# A nanobody against a Saccharopolyspora DUF600 protein

The target was a DUF600 family protein from Saccharopolyspora, or possibly one domain of it. The structures and outcomes described here are model predictions and have not been verified by experiment.

Target sequence: MTAPLQLSPEQQNELLSDLTLRLVEALPEQGWTKLVLEYRHVGKHIQTSVGLITENNEIQHWDPPAYIWRYFQTLRHGMYTEGQGTWFSIQFTVDQPDTYRVQYNYEVEPKWGTPSAEEFQVDLERYPRTDEHMPAWFREKIS

Starting nanobody: DVQLQASGGGSVQAGGSLRLSCVASQNLDNGYILGWYRQVPGSQRERVALIIASGSIYAGSVEGRFTISRDNAKNSIYLQMNNLKPEDSAVYYCRALQQEGYWGQGTQVTVSS

This is the structural model for those sequences.
């Protein structure tokens, strides 16, 4: 079996910067203060949400270009560490005009429609975890 | 902490050219977003150009007239501004960011009719 190609920290930052550039390019120049993207992934199950926060602190509907979600697929794959799996969800935030922040979730069950047990088993086969790196909630999904 | 020093501003007639420079206090790796913003009094800073390792984007009002570039050996970011118009008059700020963002002090560009 061939291990996944791991992204270096520099390659991760390049990908995040590319993503940010594409989001900033697509966003209106004014009228918003914060964009929040959430991407949740296990096995073949993917769930996304988008919040664009206006200057009046209201949430406006906005759809990013569909291709930007592939950046998160690439990050998730490239951030697998042998025996430790990869993250289950990411929150990506852009503050006006261009400052981004990321939060990776390796530990807590994402808020999602319950994926099937097969999705968790597929994910474990793709991204193996030792017992030390297996969250209790995840273990319950595959037992 | 990254410190940015912008220079190269000045006064020119419409149709003229200027080249802005910005020197960073340390090497900036390819994971940084680098660029230029501008501001007229009473307005928010507006994006002029951003550059990453794989390409660049420009504000529509400057596309075809301005060119952003970087020289990693000199820790420098440049903005070549051609065919300048009075509406290009502003304080120009260089920008560097990789999650945390840093601004230069700004350099004034004034374009007269």
């Amino acid at each position: 079996m061939t291990a996944p190609l791991q992204l270096s920290p520099e390659q991760q930052n390049e990908l995040l910067s590319d993503l940010t550039l594409r989001l900033v390019e697509a966003l209106p120049e004014q009228g918003w203060t914060k964009l929040v993207l959430e991407y949740r992934h296990v096995g073949k199950h993917i769930q996304t949400s988008v919040g664009l926060i206006t200057e009046n602190n209201e949430i406006q509907h906005w759809d990013p270009p569909a291709y930007i979600w592939r950046y998160f697929q690439t990050l998730r794959h490239g951030m697998y560490t042998e025996g430790q799996g990869t993250w289950f969800s990411i929150q990506f935030t852009v503050d006006q005009p261009d400052t981004y922040r990321v939060q990776y979730n390796y530990e807590v069950e994402p808020k999602w429609g319950t994926p099937s047990a097969e999705e968790f088993q597929v994910d474990l086969e793709r991204y193996p975890r030792t017992d030390e790196h297996m969250p209790a909630w995840f273990r319950e999904k595959i037992s | 902490d990254v410190q940015l020093q912008a220079s190269g501003g000045g006064s020119v007639q419409a149709g003229g050219s200027l080249r802005l420079s910005c020197v960073a206090s340390q090497n900036l790796d390819n994971g940084y977003i680098l660029g230029w913003y501008r501001q007229v009094p009473g307005s928010q800073r507006e994006r002029v150009a951003l550059i990453i390792a794989s390409g660049s984007i420009y504000a529509g009002s400057v596309e075809g007239r301005f060119t952003i570039s970087r020289d990693n050996a000199k820790n420098s970011i440049y903005l070549q501004m051609n065919n300048l118009k009075p509406e290009d008059s502003a304080v120009y700020y260089c920008r560097a960011l990789q999650q945390e963002g840093y601004w230069g002090q700004g350099t004034q560009v004034t374009v007269s009719s």

The site comprised an acid-rich helical stretch of the target from Glu10 to Glu25, loop residues Glu29, Gln30 and Pro97, and a strand carrying Asp98, Thr99 and Tyr100. The nanobody's CDR1 and CDR2 loops lay against the helix, and CDR3 met the strand. Numbering is sequential along each chain, without an antibody scheme.

Every replacement was in the nanobody, and each mutant was compared with the baseline, the best design up to that point.

## CDR2 and the helix

The first mutant combined p.Ile52Thr, p.Ser56Thr and p.Ile57Leu. It ranked higher and became the baseline. Thr52 kept isoleucine's contact with target Leu21 but leaned on Ser17 instead of Asp18. Thr56 grazed Leu21 and Arg22, where serine had made no lasting contact, while Leu57 lay against Leu21 and Glu25 as before. Nearby, binder Ser54 gained a hydrogen bond to Asp18. No single replacement could be credited.

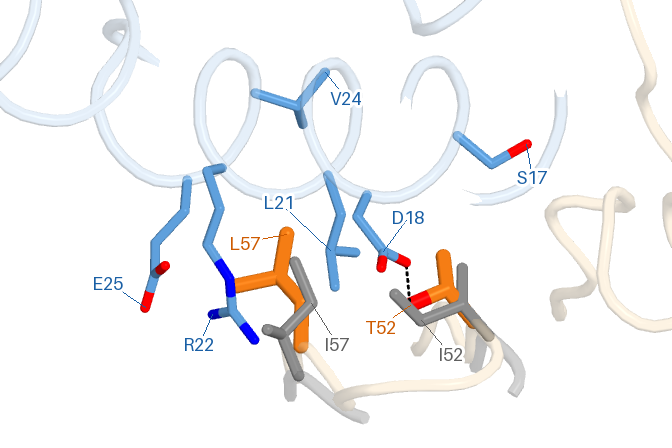
Replacements p.Ile52Thr and p.Ile57Leu, with old side chains in gray, new ones in orange, and target residues including Ser17, Asp18, Leu21 and Glu25 in blue. Here and below, any dashes link polar atoms that lie close in one sampled model; some don't hold up in repeat predictions, and the text doesn't count them.

## CDR3 and CDR1

In CDR3, p.Gln99Ser brought a large predicted loss. Glutamine had rested against target Tyr100, which the shorter serine hardly reached, and CDR1 lost its contacts with target Glu10. Shortening this side chain may have loosened the fit beyond its own loop.

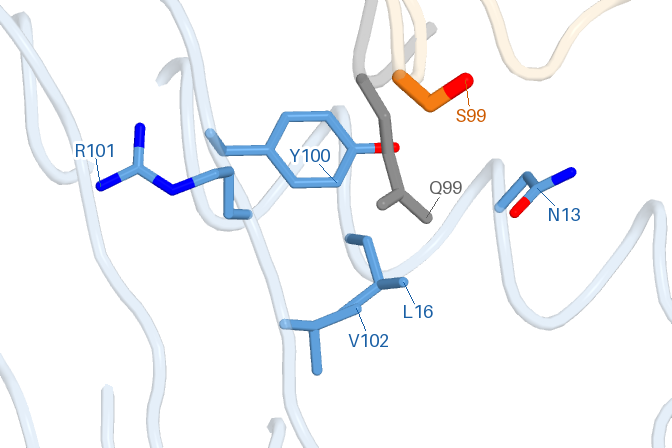
Replacement p.Gln99Ser near target Asn13, Tyr100 and Val102.

The CDR1 mutant p.Tyr32Gly ranked far lower. Both tyrosine and glycine only brushed target Ser17, but neighboring binder Asn30 lost its hold on Glu10 and Glu14. The ring probably helped shape the loop, support that flexible glycine could not provide.

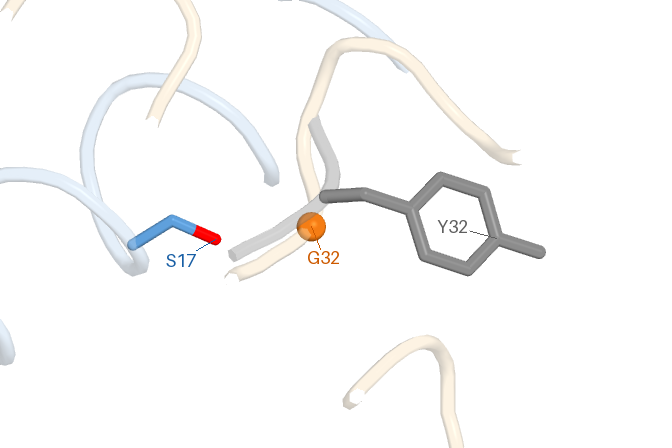
Replacement p.Tyr32Gly beside target Ser17.

With p.Arg95Phe in CDR3, the design fell far behind in the prediction. Arginine had formed a salt bridge with target Asp98 and a hydrogen bond to Thr99. Phenylalanine still touched Asp98 but could make neither bond, suggesting that bulk was a poor substitute for positive charge here.

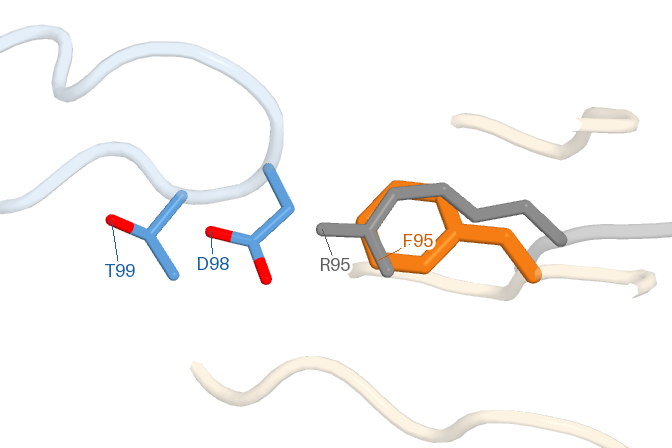
Replacement p.Arg95Phe with target Asp98 and Thr99.

## Across the binding loops

Together, p.Ser54Arg, p.Gln98Arg and p.Gln99Lys left the ranking about level, and were not kept. Arg54 traded serine's hydrogen bond to target Asp18 for packing against Leu15 and Asp18. In CDR3, Arg98 lost glutamine's hydrogen bond to target Asn13, and Lys99 gave up Tyr100 for a faint contact with Thr99. Gains and losses may have canceled.

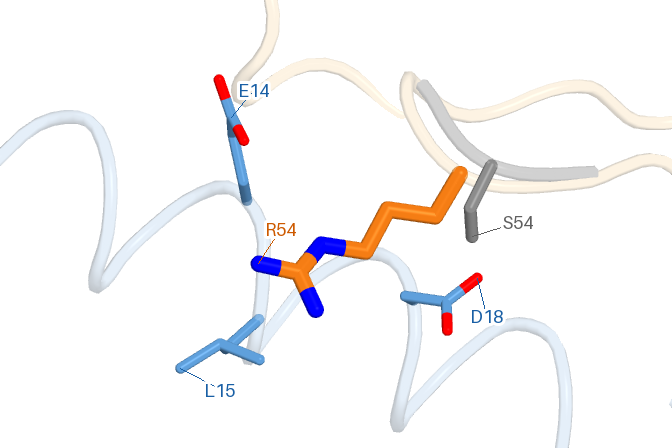
Replacement p.Ser54Arg near target Glu14, Leu15 and Asp18.

A mutant carrying p.Thr52Trp, p.Arg95Tyr and p.Gln98Tyr was much less likely to bind, by the model. It could not be placed reliably on the target, so its contacts were unknown. Aromatic rings had replaced polar side chains facing target Ser17, Asp98 and Asn13. Losing the Arg95 salt bridge was a plausible cause, though crowding could also have contributed.

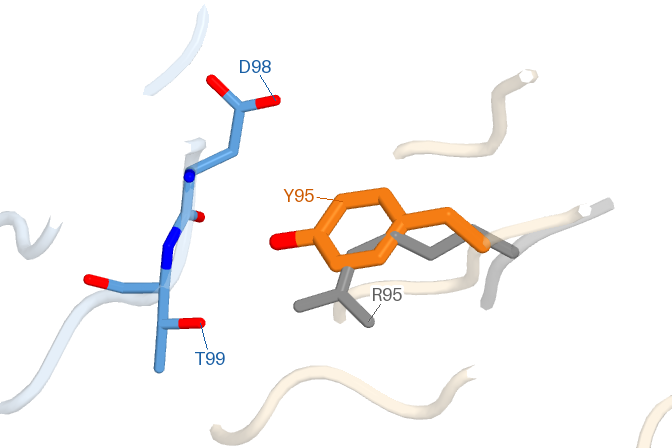
Replacement p.Arg95Tyr with target Asp98 and Thr99.

The combination of p.Tyr32His, p.Gly55Met and p.Gln99Leu was predicted to be very harmful. Met55 lay against target Asp18, Leu21 and Arg22, where glycine had made little contact. However, Leu99 lost touch with target Tyr100, His32 merely skimmed Ser17 as tyrosine had, and CDR1 let go of Glu10. Positions 32 and 99 had each proved sensitive alone, so methionine's own effect remained unclear.

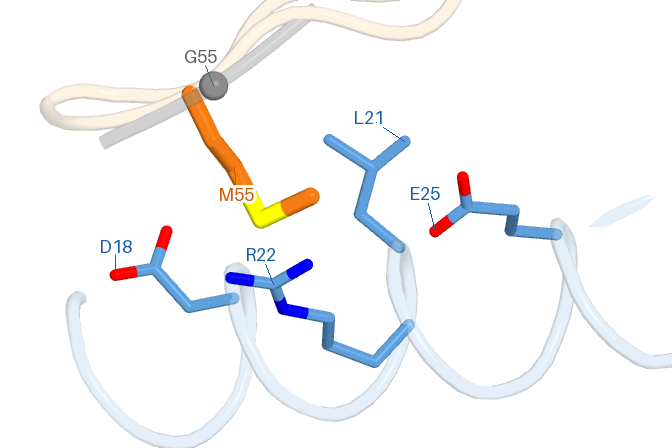
Replacement p.Gly55Met among target Asp18, Leu21, Arg22 and Glu25.

Combining p.Leu50Pro, p.Leu57Asn and p.Gln98Ile produced a large predicted loss. Pro50 and Asn57 retained the leucines' contacts around target Leu21, while Ile98 touched Asn13 without glutamine's hydrogen bond. Binder Arg95 also stopped packing against target Asp98. Proline, which restricts the backbone, may have distorted the base of CDR2, but its effect was not isolated.

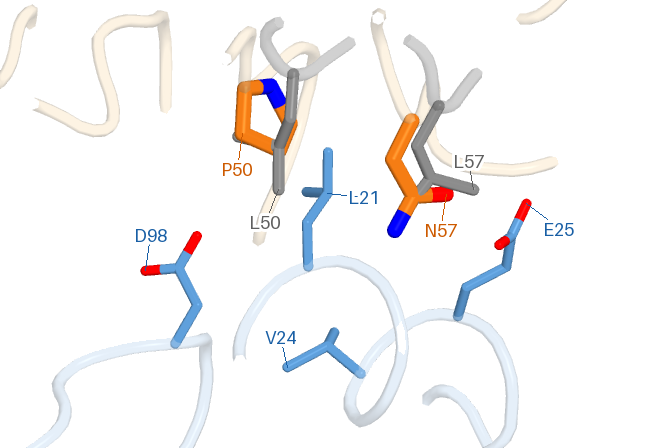
Replacements p.Leu57Asn and p.Leu50Pro near target Leu21, Val24, Glu25 and Asp98.

## CDR2 along the helix

On its own, p.Ser54Arg came out ahead in the prediction and joined the baseline. Serine had hydrogen-bonded to target Asp18. Arginine stretched along Glu14, Leu15 and Asp18 and formed a salt bridge with Glu14, although binder Asn30 lost its packing there. A long, positive side chain seemed to suit this acidic patch, and the accompanying CDR3 replacements had probably masked its benefit earlier.

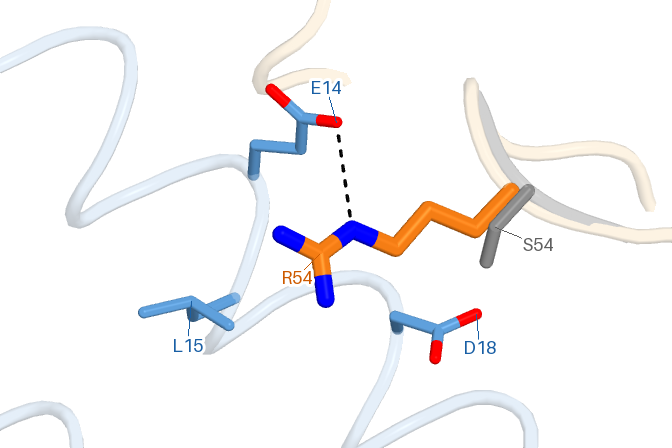
Replacement p.Ser54Arg with target Glu14, Leu15 and Asp18.

The ranking hardly moved with p.Leu57Val, so leucine stayed. The smaller valine no longer reached target Val24 but still met Leu21 and Glu25, suggesting that the Val24 contact added little.

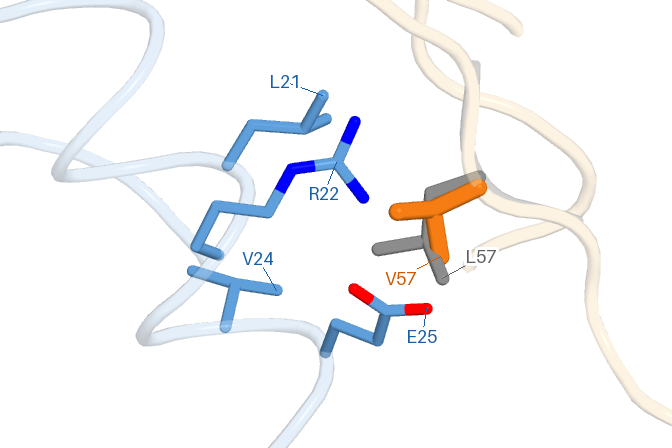
Replacement p.Leu57Val beside target Leu21, Val24 and Glu25.

## CDR1 and the start of the helix

The p.Gly31Phe mutant ranked lower. Glycine's backbone had hydrogen-bonded to target Ser17, whereas phenylalanine found no lasting partner. Binder Ile33 also lost Ser17, and Thr52 lost a hydrogen bond to Asp18. Having no side chain may have let glycine bring the loop close to the helix.

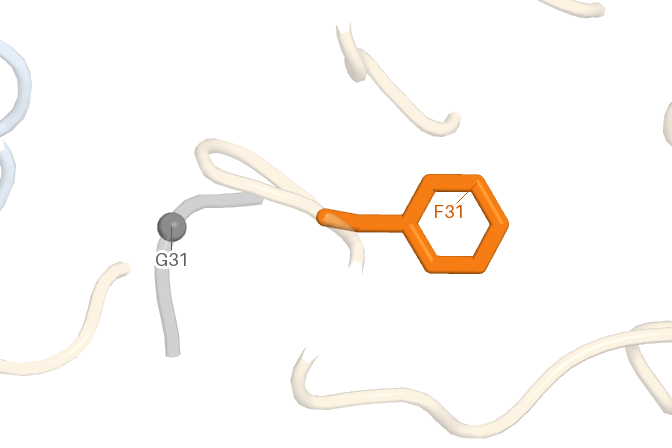
Replacement p.Gly31Phe, with the old binder laid onto the new pose and no target residue close enough to draw.

With p.Asn30His, p.Gly31Val and p.Leu97Lys, the design ranked far below the baseline. His30 lost asparagine's backbone hydrogen bond to target Glu10, while Val31 kept the bond to Ser17 and added contact with Asn13. In CDR3, Lys97 lay against target Thr99 rather than Asp98, forming no salt bridge despite its charge. Binder Gln98 also lost its hydrogen bond to Asn13. The damage could not be assigned to one replacement.

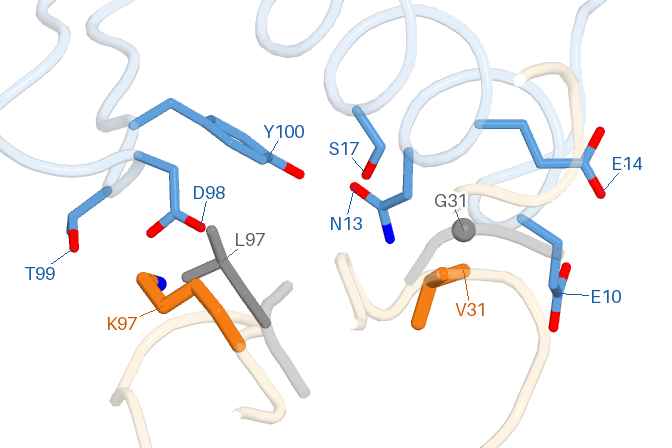
Replacements p.Gly31Val and p.Leu97Lys near target Asn13, Ser17, Asp98 and Thr99.

## CDR3 and the strand

Replacement p.Leu97Ser was predicted to be helpful and was carried forward. Leucine had simply pressed against target Asp98; serine kept that contact and hydrogen-bonded to both its side chain and its backbone. A small hydroxyl group apparently suited the acid better than a hydrocarbon did. Meanwhile, binder Asn30 gained a hydrogen bond to Glu14, and Gly31 switched its backbone bond from Ser17 to target Tyr100.

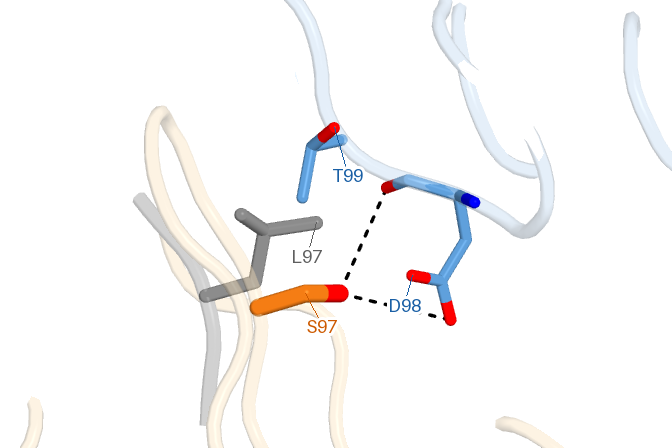
Replacement p.Leu97Ser with target Asp98 and Thr99.

The p.Gln99Phe mutant finished about level with the baseline and was not adopted. Glutamine by then only grazed target Thr99 and Tyr100. Phenylalanine settled against Tyr100, but binder Gly31 lost its hydrogen bond to that residue, perhaps offsetting the added packing.

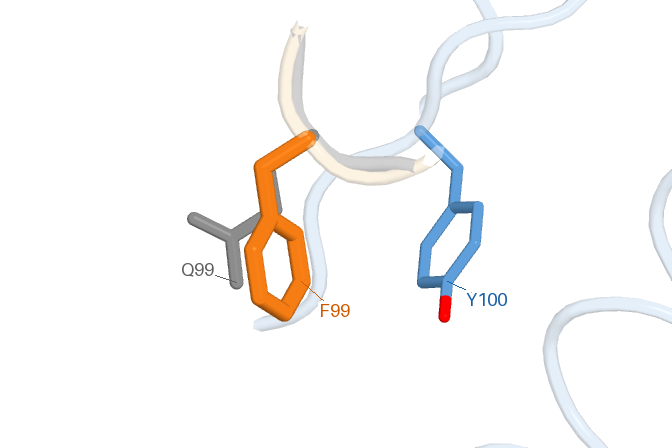
Replacement p.Gln99Phe beside target Tyr100.

A large predicted loss followed p.Arg95Glu, and the model found no dependable binding arrangement. Arginine had lain against target Pro97 and paired with Asp98. Glutamate would probably repel that aspartate, consistent with the poor showing of the other mutants lacking Arg95.

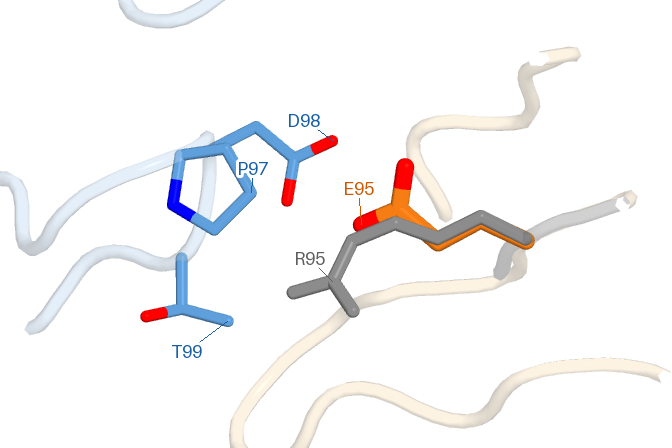
Replacement p.Arg95Glu, laid onto the earlier design's pose, with target Pro97, Asp98 and Thr99.

## CDR2 around target Leu21

Replacement p.Leu50Gln was predicted to be harmless, but offered no advantage and was left out. Glutamine preserved leucine's contact with target Leu21 and added a hydrogen bond to Asp98. Framework Tyr37 lost its own bond to Asp98, so one donor may simply have displaced another.

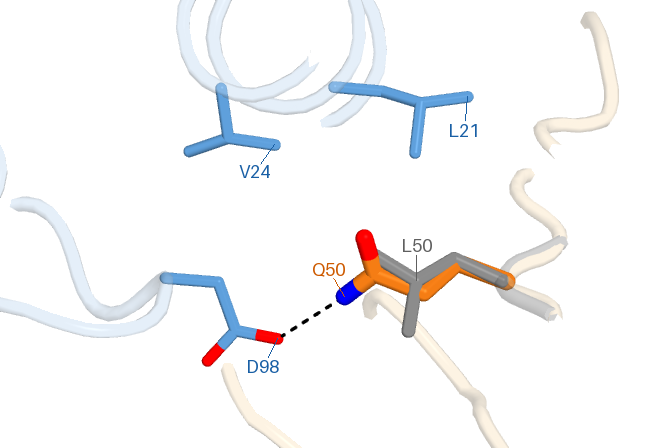
Replacement p.Leu50Gln among target Leu21, Val24 and Asp98.

For p.Leu57Ser, the prediction was essentially unchanged, and the baseline stood. Serine retained contact with target Leu21 and Glu25 and added a hydrogen bond to Glu25. This position evidently did not need a large hydrophobic side chain.

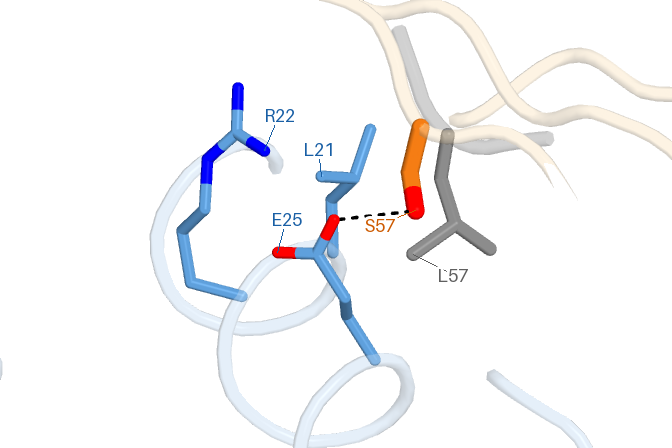
Replacement p.Leu57Ser beside target Leu21, Arg22 and Glu25.

## The whole interface

The best design carried p.Ile52Thr, p.Ser54Arg, p.Ser56Thr, p.Ile57Leu and p.Leu97Ser. It ranked far higher than the starting nanobody, with a confidently predicted interface.

Final nanobody: DVQLQASGGGSVQAGGSLRLSCVASQNLDNGYILGWYRQVPGSQRERVALITARGTLYAGSVEGRFTISRDNAKNSIYLQMNNLKPEDSAVYYCRASQQEGYWGQGTQVTVSS

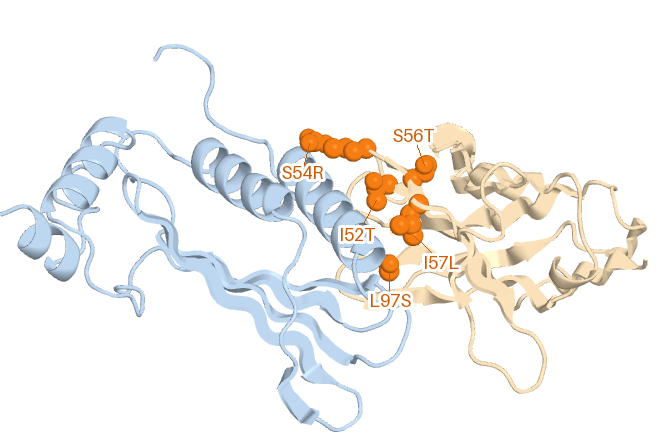
The final complex, with the target in pale blue, the binder in pale orange and side chains that differ from the start as orange spheres.

The predictions favored well-placed partners for the target's acids. Target Asp98 was best served by binder Arg95 for a salt bridge and a small hydrogen-bonding Ser97, alongside framework Tyr37. Target Glu14 favored the reach and positive charge of binder Arg54.

Binder positions 50, 52 and 57 covered target Leu21, with some freedom: leucine or glutamine served at 50, and leucine, valine or serine at 57. Threonines at 52 and 56 were supported only as part of a combination. In CDR1, the model preferred keeping Gly31 and Tyr32. Near target Tyr100, binder Gln98 supplied packing and a backbone hydrogen bond, while position 99 accepted glutamine or phenylalanine.

The predictions argued against aromatic or acidic residues at binder position 95, a bulky ring at 31, glycine at 32 and serine at 99. They favored adding contacts only where the existing hydrogen bonds and charge pairs were preserved or improved upon.